A lysine on a β-strand, with a glutamate and a tyrosine nearby, marked the site examined here on an Lrp/AsnC family transcriptional regulator from the TACK group of archaea. The site also took in the N-terminal tail, the loop leading into the lysine's strand, and an arginine-bearing helix. The binder was an antibody Fv. All structures were predicted, and every binding outcome was computed from their interfaces rather than measured.

Target sequence: MYALTVKAYVLIQVTPGKTDEILEQLVKIQGVKQASPVTGRYDIIAYVEAESIADLGRIVTRSIRAISGVLSTETAVVISS

Starting design: VH: EVQLEQSGAELMKPGASVKISCKATGYSITDANMEWIKQRPGHSLEWIGEIDPGIDYTYYNEKVKGKVTFTADASSNTAYMQLSSLTSEDSAVYYCARGGLHFQYWGQGTTLTVSS VL: DIELTQSPATLSVTPGDSVSLSCRASQSIDLELHWYQQKSHESPRLLIKYDSELASGIPSRFSGSGSGTDFTLSINSVETEDFGVYFCQQSMYRPATFGGGTKLDIK

Predicted complex (target, then binder):
């Protein structure tokens, strides 16, 4: 009926040394509610909300991946119960 | 159907505080952001910020930092915006809107007049 | 902040005319541009989302086009209920920003 918010974690790899700079840009993107530096194979995890899967795809491809220094992204859509 | 009903017009003196309410029906306010938008007479729309009551998230436009506080009450399905230290620059119509990247559902607007 | 510049400020037309309204962004916002109509004493109404997608319930005489920095709202055969102010809004970066508006008046 009315839109159910789509929620996702976007796992981001970045150019070494660019983590803080990219974090600052990430939090300015509409739909990105949180971004945290992490250890492991990824450098940043962003929590993203969108109106639909299509809207989520636009945020990832056109906003997050557009940031200079973002090397890769992987999107994990939250499964709601 | 989704509806947003705002509290009525306010006439305030400079220096006071006011709290504008936005009651949602047709969905739970914990399922989407609530956006707040200002429109002064003869001016365009200005995004004030947003709240997600579901995860206790708020974001404020830097232009209103320290002026505005968002809260929400899930049990009454109502979002609130408080404006403090009112000046004539705060005289405007204030809208709530159900959030996202674009705004399909809007409240009817609350007219705030700050006499000076 | 992303600045959106709308032109013209006012457009006077006769019902039945076709018109185009311009919105220019200060930097690329890809397709993250949305259009609203606001009539006197009413809340804004979403017309177009993501440059060209018609919002629910919006007549097909409305259409959007453009990308990057230059965007156009077109109204084919303006009807009397179409008079009002039109705003563009970008959603690529916070804060969300709106253009200054184009007033569509009857000639």
């Amino acid at each position: 009926m009315y839109a159910l918010t789509v929620k996702a974690y976007v796992l981001i790899q970045v150019t070494p040394g660019k983590t803080d700079e990219i974090l600052e840009q990430l939090v300015k993107i509409q739909g990105v509610k949180q971004a945290s530096p992490v250890t492991g194979r990824y450098d940043i995890i962003a929590y993203v909300e969108a109106e639909s899967i299509a809207d989520l795809g636009r945020i990832v491809t056109r906003s997050i991946r557009a940031i200079s220094g973002v090397l890769s992204t992987e999107t994990a859509v939250v499964i709601s119960s | 159907e989704v509806q947003l009903e705002q509290s009525g017009a306010e006439l305030m003196k400079p220096g006071a505080s006011v709290k504008i309410s936005c009651k949602a029906t047709g969905y739970s306010i914990t399922d989407a952001n609530m956006e707040w938008i200002k429109q002064r007479p003869g001016h365009s729309l200005e995004w004030i910020g947003e709240i997600d009551p579901g995860i206790d998230y708020t974001y404020y436009n830097e232009k209103v930092k320290g002026k505005v506080t968002f809260t929400a009450d899930a049990s009454s399905n109502t979002a609130y915006m408080q404006l403090s230290s009112l000046t004539s620059e705060d005289s405007a119509v204030y809208y709530c809107a159900r959030g996202g990247l674009h705004f399909q559902y809007w409240g009817q607007g609350t007219t705030l007049t700050v006499s000076s | 902040d992303i600045e959106l510049t709308q032109s013209p400020a006012t457009l006077s037309v006769t019902p039945g005319d076709s018109v185009s309204l311009s919105c220019r962004a200060s930097q690329s916002i890809d397709l993250e541009l949305h259009w609203y109509q606001q009539k006197s004493h009413e809340s804004p109404r979403l017309l177009i989302k993501y440059d060209s997608e018609l919002a629910s319930g919006i007549p097909s005489r409305f259409s959007g086009s453009g990308s990057g920095t230059d965007f156009t709202l077109s109204i084919n055969s303006v009807e009397t209920e179409d008079f009002g102010v039109y705003f563009c809004q970008q959603s690529m970066y916070r804060p969300a920003t709106f253009g200054g508006g184009t007033k569509l008046d009857i000639k």

Numbering runs sequentially along each chain rather than by an antibody scheme. Binder residues are labelled heavy or light, and all others belong to the target.

In the starting model, heavy CDR-H1 lay against Tyr2, while heavy Asn33 and CDR-H2 surrounded Lys33. Light Arg94 reached the backbone between Val27 and Val32, and light CDR-L1 and CDR-L2 faced the helix carrying Asp55, Arg58 and Arg62.

## Trial 1: heavy 28 and light 31

Heavy Ser28Pro with light Leu31Ile appeared to raise predicted affinity. In CDR-H1, the serine had grazed Tyr2, and the proline made no lasting contact. In CDR-L1, the leucine had no regular partner, whereas the isoleucine rested against Arg58. Arginine's hydrocarbon stem can accommodate a nonpolar neighbour, and proline may have stiffened its loop, but the two effects were not separated. Both swaps were carried forward.

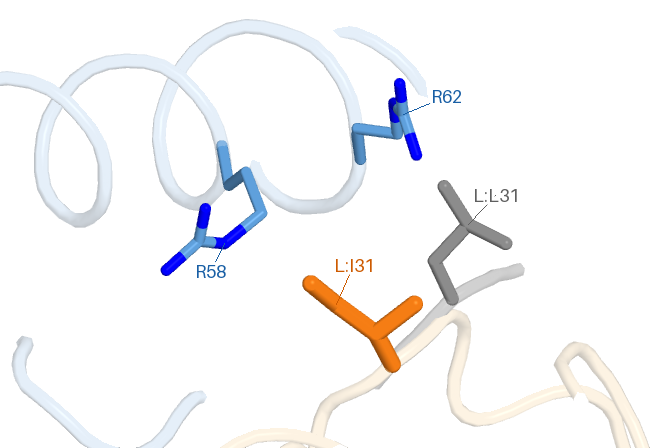
Light Leu31Ile beside target Arg58 and Arg62, with the old side chain in gray, the new one in orange and target residues in blue. Each close-up shows one of several predicted models, with close polar atoms joined by dashes; only those that persist from model to model count as bonds in the text.

## Trial 2: heavy 57

Computed binding for the heavy Tyr57Phe variant was stronger than for the best design so far. This CDR-H2 ring lay against Lys33 with or without its hydroxyl, and heavy Ile55 now joined it there. The hydroxyl was apparently dispensable, and a more nonpolar surface may have suited the lysine's methylene chain. The swap was kept.

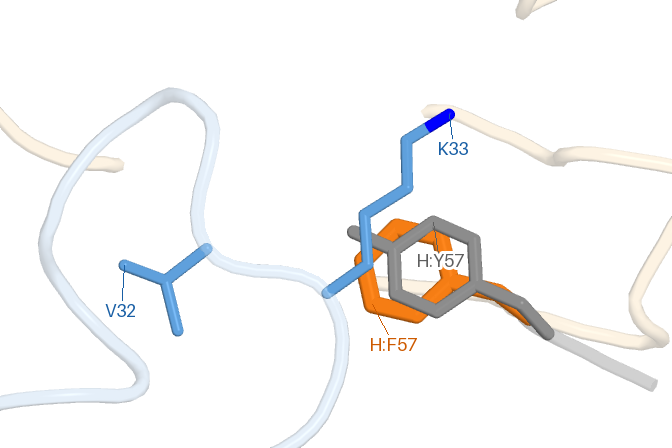
Heavy Tyr57Phe with target Val32 and Lys33.

## Trial 3: heavy 32 and 52, light 32

Heavy Ala32Phe, heavy Asp52Asn and light Glu32Asp together greatly weakened predicted binding. The variant could not be placed reliably on the target, so only the old contacts could be read. Heavy Ala32 had no steady partner. Heavy Asp52 had formed a salt bridge with Lys33, and light Glu32 one with Arg58, each despite a nearby target acid. Neutralising the first or shortening the second could have cost a charge pair, and the new ring added bulk. All three swaps were discarded.

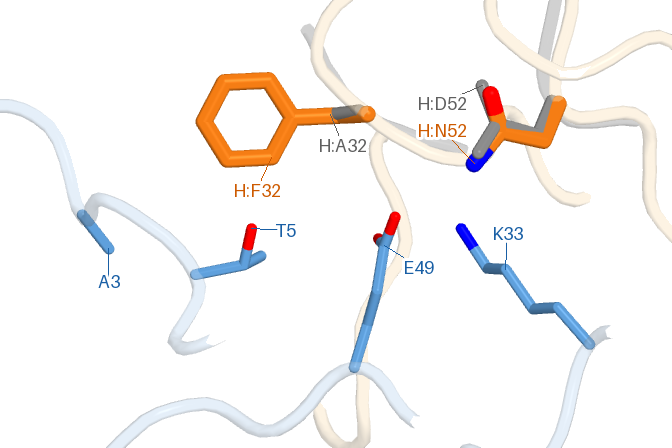
Heavy Ala32Phe and heavy Asp52Asn, laid onto the earlier design's pose, with target Ala3, Thr5, Lys33 and Glu49.

## Trial 4: heavy 55 and 98, light 94

With heavy Ile55Thr, heavy Arg98Glu and light Arg94Ile, predicted affinity went down, and the binding geometry became uncertain. Heavy Ile55 had covered Lys33 and Tyr47, while heavy Arg98 had only brushed Tyr2. Light Arg94, in CDR-L3, had hydrogen-bonded to the backbone of Val27, Ile29 and Val32. An isoleucine side chain cannot donate such bonds, which made this a plausible cause, though not an isolated one. Nothing was retained.

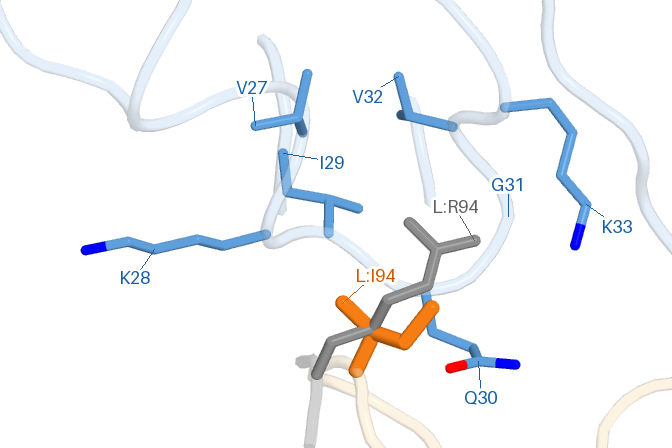
Light Arg94Ile beside the target stretch from Val27 to Lys33.

## Trial 5: heavy 32, light 31 and 91

The modelled consequence of heavy Ala32Phe, light Ile31Leu and light Ser91Gly was a large gain in binding. The phenylalanine reached Tyr2, Thr5 and Glu51, apparently filling space that alanine had left open. The restored light Leu31 leaned on Arg62, where the isoleucine had met Arg58. Light position 91 remained at the fringe of Gln30.

The wider interface also shifted. Heavy Glu50 gained a hydrogen bond to Gln30, heavy Leu101 met Asp55, and light Met92 moved from Arg62 to Arg58. Light Asp30 and light Glu32 lost their salt bridges to Arg62 and Arg58, respectively. The new ring was an appealing explanation for the gain, but it was not tested alone. All three swaps were adopted.

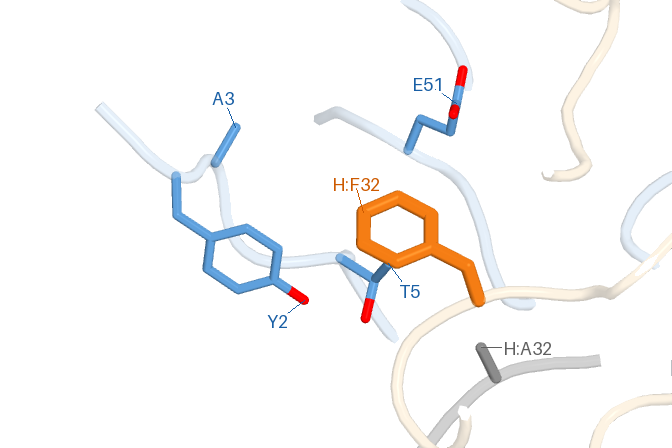
Heavy Ala32Phe with target Tyr2, Ala3, Thr5 and Glu51.

## Trial 6: heavy 52 and 104

Heavy Asp52Asn with heavy Gln104Ala seemed to leave predicted affinity far lower, and no dependable complex emerged. Heavy Gln104 had made no consistent contact, so suspicion fell on heavy position 52, which had also changed in trial 3. Asparagine has nearly the shape of aspartate but lacks the charge that paired with Lys33. The pair was dropped.

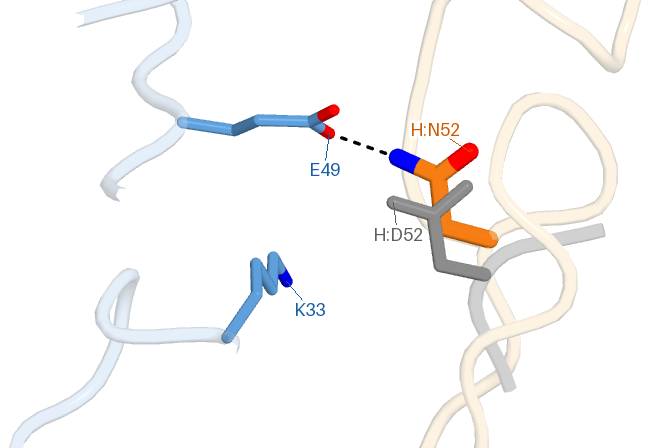
Heavy Asp52Asn with target Lys33 and Glu49.

## Trial 7: heavy 31 and light 91

Modelled binding with heavy Asp31Trp and light Gly91Arg fell far below that of the best design so far. Heavy Asp31 had hydrogen-bonded to Tyr2, and light Gly91 had sat just within reach of Gln30. Both swaps put large side chains where small ones had been, so crowding was possible, but the variant's position was too uncertain to show it. Neither was kept.

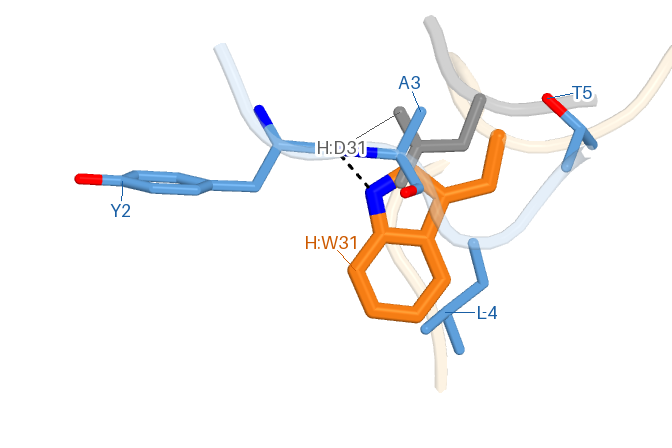
Heavy Asp31Trp beside target Tyr2, Ala3, Leu4 and Thr5.

## Trial 8: heavy 52

Heavy Asp52Gly alone sharply weakened computed binding. The salt bridge to Lys33 gave way to a glancing contact. Removing the acid also removed its like-charge approach to Glu49, but any relief evidently did not compensate. Although glycine may also have loosened the loop, the loss of charge was common to this variant and both asparagine variants. The aspartate stayed.

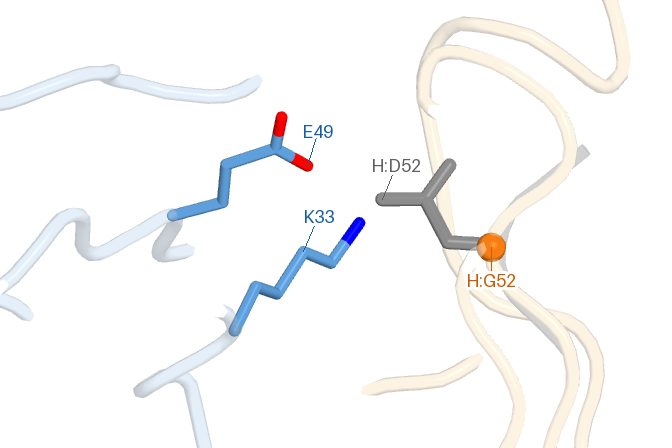
Heavy Asp52Gly with target Lys33 and Glu49.

## Trial 9: light 94

The single swap light Arg94Asn sent predicted affinity steeply down. The asparagine still touched Lys28 and kept the main-chain hydrogen bond to it, but the bonds to the backbone of Val27, Ile29 and Val32 vanished. A new backbone hydrogen bond between light Asp30 and Arg62 did not make up for them. Arginine's reach and broad guanidinium group probably suited the carbonyls exposed where the helix turned into the loop, which a short amide could not span. The swap was set aside.

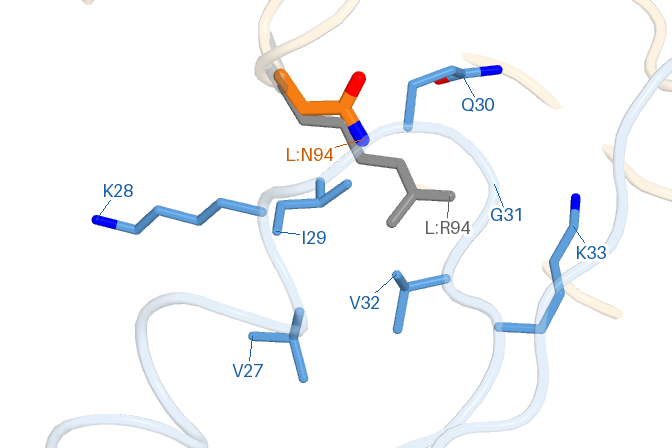
Light Arg94Asn beside target residues Val27 through Lys33.

## Trial 10: heavy 35, light 31 and 93

For heavy Glu35Arg, light Leu31Phe and light Tyr93Arg, the computed result was a loss of binding strength. Heavy position 35 remained marginal to Gln30, and the phenylalanine made less contact with Arg62 than the leucine had. Light Tyr93 had lain against Ile29 and Ser63 and hydrogen-bonded to the latter, whereas the arginine merely skimmed Lys28 and Gln30.

Light Met92 also lost Arg58, although heavy Leu101 picked it up and light Glu32 formed a salt bridge with Arg62. Poorer packing and added positive charge near a basic surface may both have contributed. The variant was not carried forward.

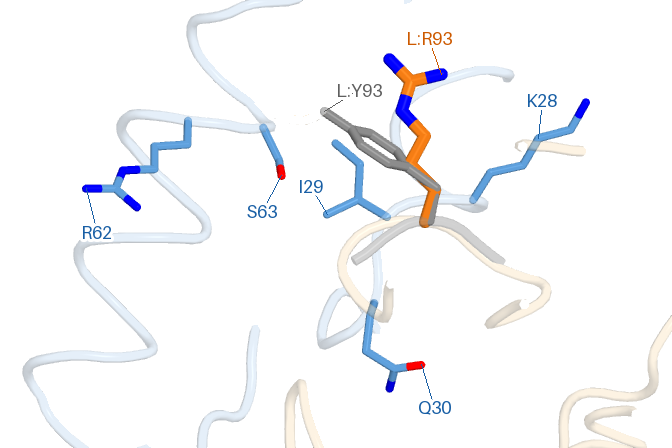
Light Tyr93Arg with target Lys28, Ile29, Gln30, Arg62 and Ser63.

## Trial 11: heavy 52 and 57

Heavy Asp52Asn with heavy Phe57Trp appeared to lower predicted affinity greatly, leaving no trustworthy binding mode. Both original residues had engaged Lys33, one by charge and the other by its ring. Losing the acid could account for the result, so little was learned about tryptophan. Both swaps were discarded.

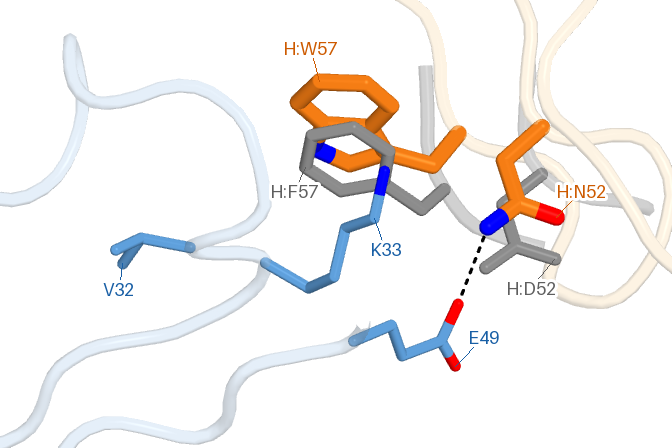
Heavy Asp52Asn and heavy Phe57Trp with target Val32, Lys33 and Glu49.

## Trial 12: heavy 52 and 57, light 94

Predicted binding for the heavy Asp52His, heavy Phe57Trp and light Arg94Asp variant was much weaker than for the best design so far, and its placement was unresolved. Histidine offered Lys33 no negative charge, and aspartate could not donate hydrogen bonds to the loop's carbonyls. With both polar anchors changed, the larger ring again could not be judged. None of the swaps was kept.

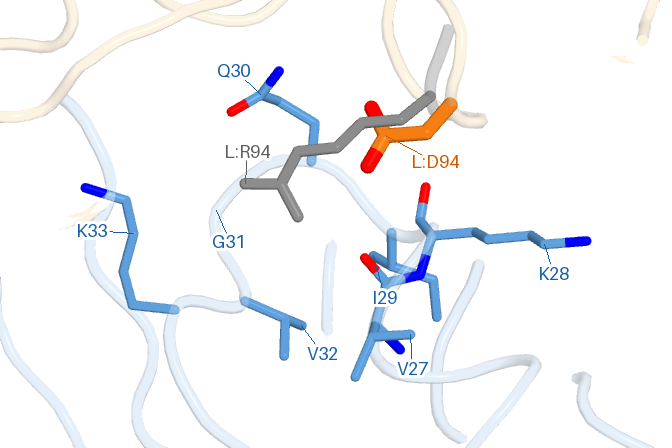
Light Arg94Asp, laid onto the earlier design's pose, beside target Val27 through Lys33.

## Trial 13: heavy 33, 57 and 59

Heavy Asn33Tyr, heavy Phe57Tyr and heavy Tyr59Leu severely weakened modelled binding, and the Fv found no convincing position. Heavy Asn33 had hydrogen-bonded to Lys33, and a tyrosine may have been too bulky there. The second swap reversed the gain of trial 2, while the third altered a residue only lightly touching Val27 and Lys28. Their shares could not be separated, and all were dropped.

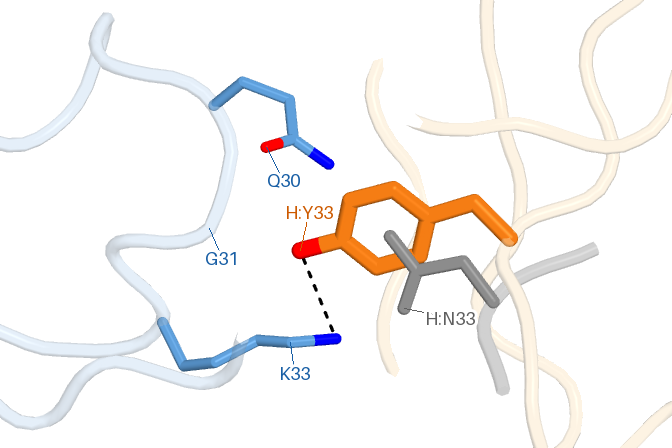
Heavy Asn33Tyr with target Gln30, Gly31 and Lys33.

## Trial 14: heavy 31 and 33, light 32

With heavy Asp31Asn, heavy Asn33Asp and light Glu32Asp, predicted affinity went up. Heavy position 31 exchanged its hydrogen bond to Tyr2 for one to the backbone of Ala3 and settled against Leu4. Heavy position 33 turned its hydrogen bond with Lys33 into a salt bridge, despite the nearness of Glu49. Light Asp32 paired with Arg62, which the longer glutamate had only grazed.

Heavy Leu101 also reached Ile59 and light Asp30 met Arg62, while light Tyr93 lost its hydrogen bond to Ser63. Better charge matching was a reasonable inference, though no single swap could be credited. All three were carried forward.

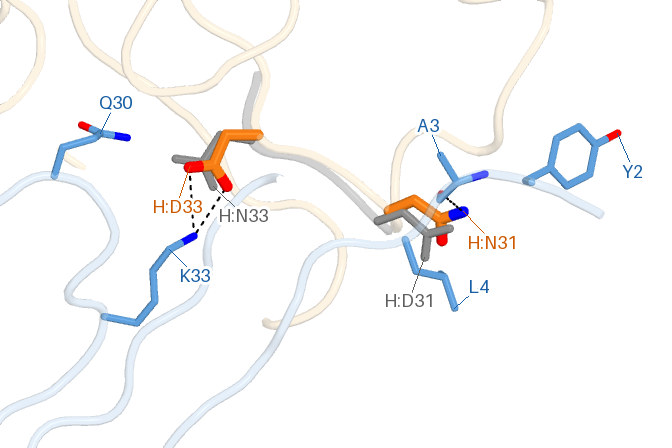
Heavy Asp31Asn and heavy Asn33Asp with target Tyr2, Ala3, Leu4, Gln30 and Lys33.

## Trial 15: heavy 55, light 50 and 94

Heavy Ile55Met, light Tyr50Asn and light Arg94Asn produced a loss in computed binding. Methionine preserved the contact with Lys33. In CDR-L2, light Asn50 still met Arg58 but lacked the tyrosine's hydrogen bond to Asp55. Light Asn94 gave up the same backbone bonds as in trial 9, and so probably contributed. Light Asp30 and light Asp32 also lost their hold on Arg62, although light Tyr93 gained a hydrogen bond to its backbone. The swaps were not adopted.

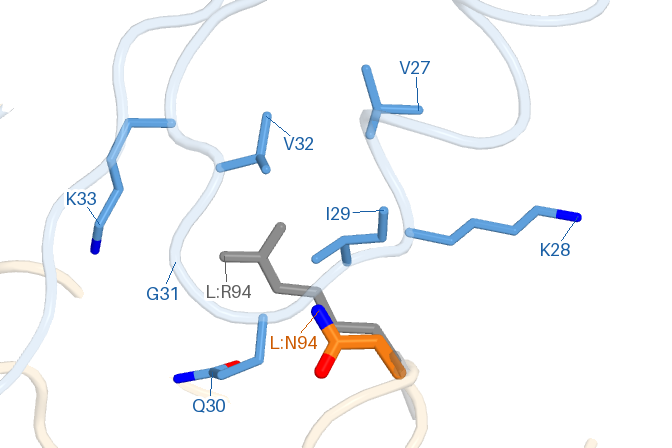
Light Arg94Asn with the target segment from Val27 to Lys33.

## The final design

The design from trial 14 was the best overall, with a confidently modelled interface and far stronger predicted binding than the start. It carried heavy Ser28Pro, Asp31Asn, Ala32Phe, Asn33Asp and Tyr57Phe, together with light Glu32Asp and Ser91Gly.

Final sequence: VH: EVQLEQSGAELMKPGASVKISCKATGYPITNFDMEWIKQRPGHSLEWIGEIDPGIDFTYYNEKVKGKVTFTADASSNTAYMQLSSLTSEDSAVYYCARGGLHFQYWGQGTTLTVSS VL: DIELTQSPATLSVTPGDSVSLSCRASQSIDLDLHWYQQKSHESPRLLIKYDSELASGIPSRFSGSGSGTDFTLSINSVETEDFGVYFCQQGMYRPATFGGGTKLDIK

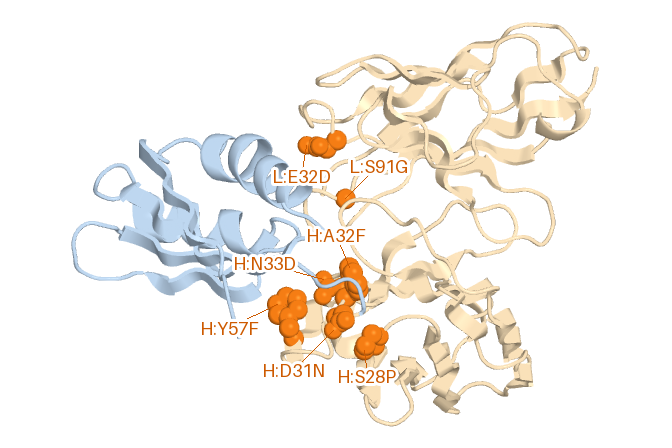
The whole final complex, with the target in pale blue, the binder in pale orange and the side chains that differ from the start as orange spheres.

The predictions favored two anchors above all, each supported by a single swap: an aspartate at heavy 52 facing Lys33, and an arginine at light 94 bonding to the backbone of Val27, Ile29 and Val32. Around Lys33 they also favored phenylalanine over tyrosine at heavy 57, with heavy Ile55 alongside.

Other preferences rested on combined swaps. These were a second short acid at heavy 33, a phenylalanine at heavy 32 against Ala3, Thr5 and Glu51, and a small polar residue at heavy 31 for the tail's backbone. Along the helix, the favored arrangement had light Asp32 and light Glu53 paired with Arg62 and Arg58, tyrosines at light 50 and 93, and nonpolar contact from heavy Leu101 and light Met92.

The predictions argued most firmly against removing the acid at heavy 52, even though it lay near Glu49, and against replacing light Arg94. With less certainty, they disfavored bulky residues at heavy 31, heavy 33 and light 91, and added arginines at heavy 35 and light 93.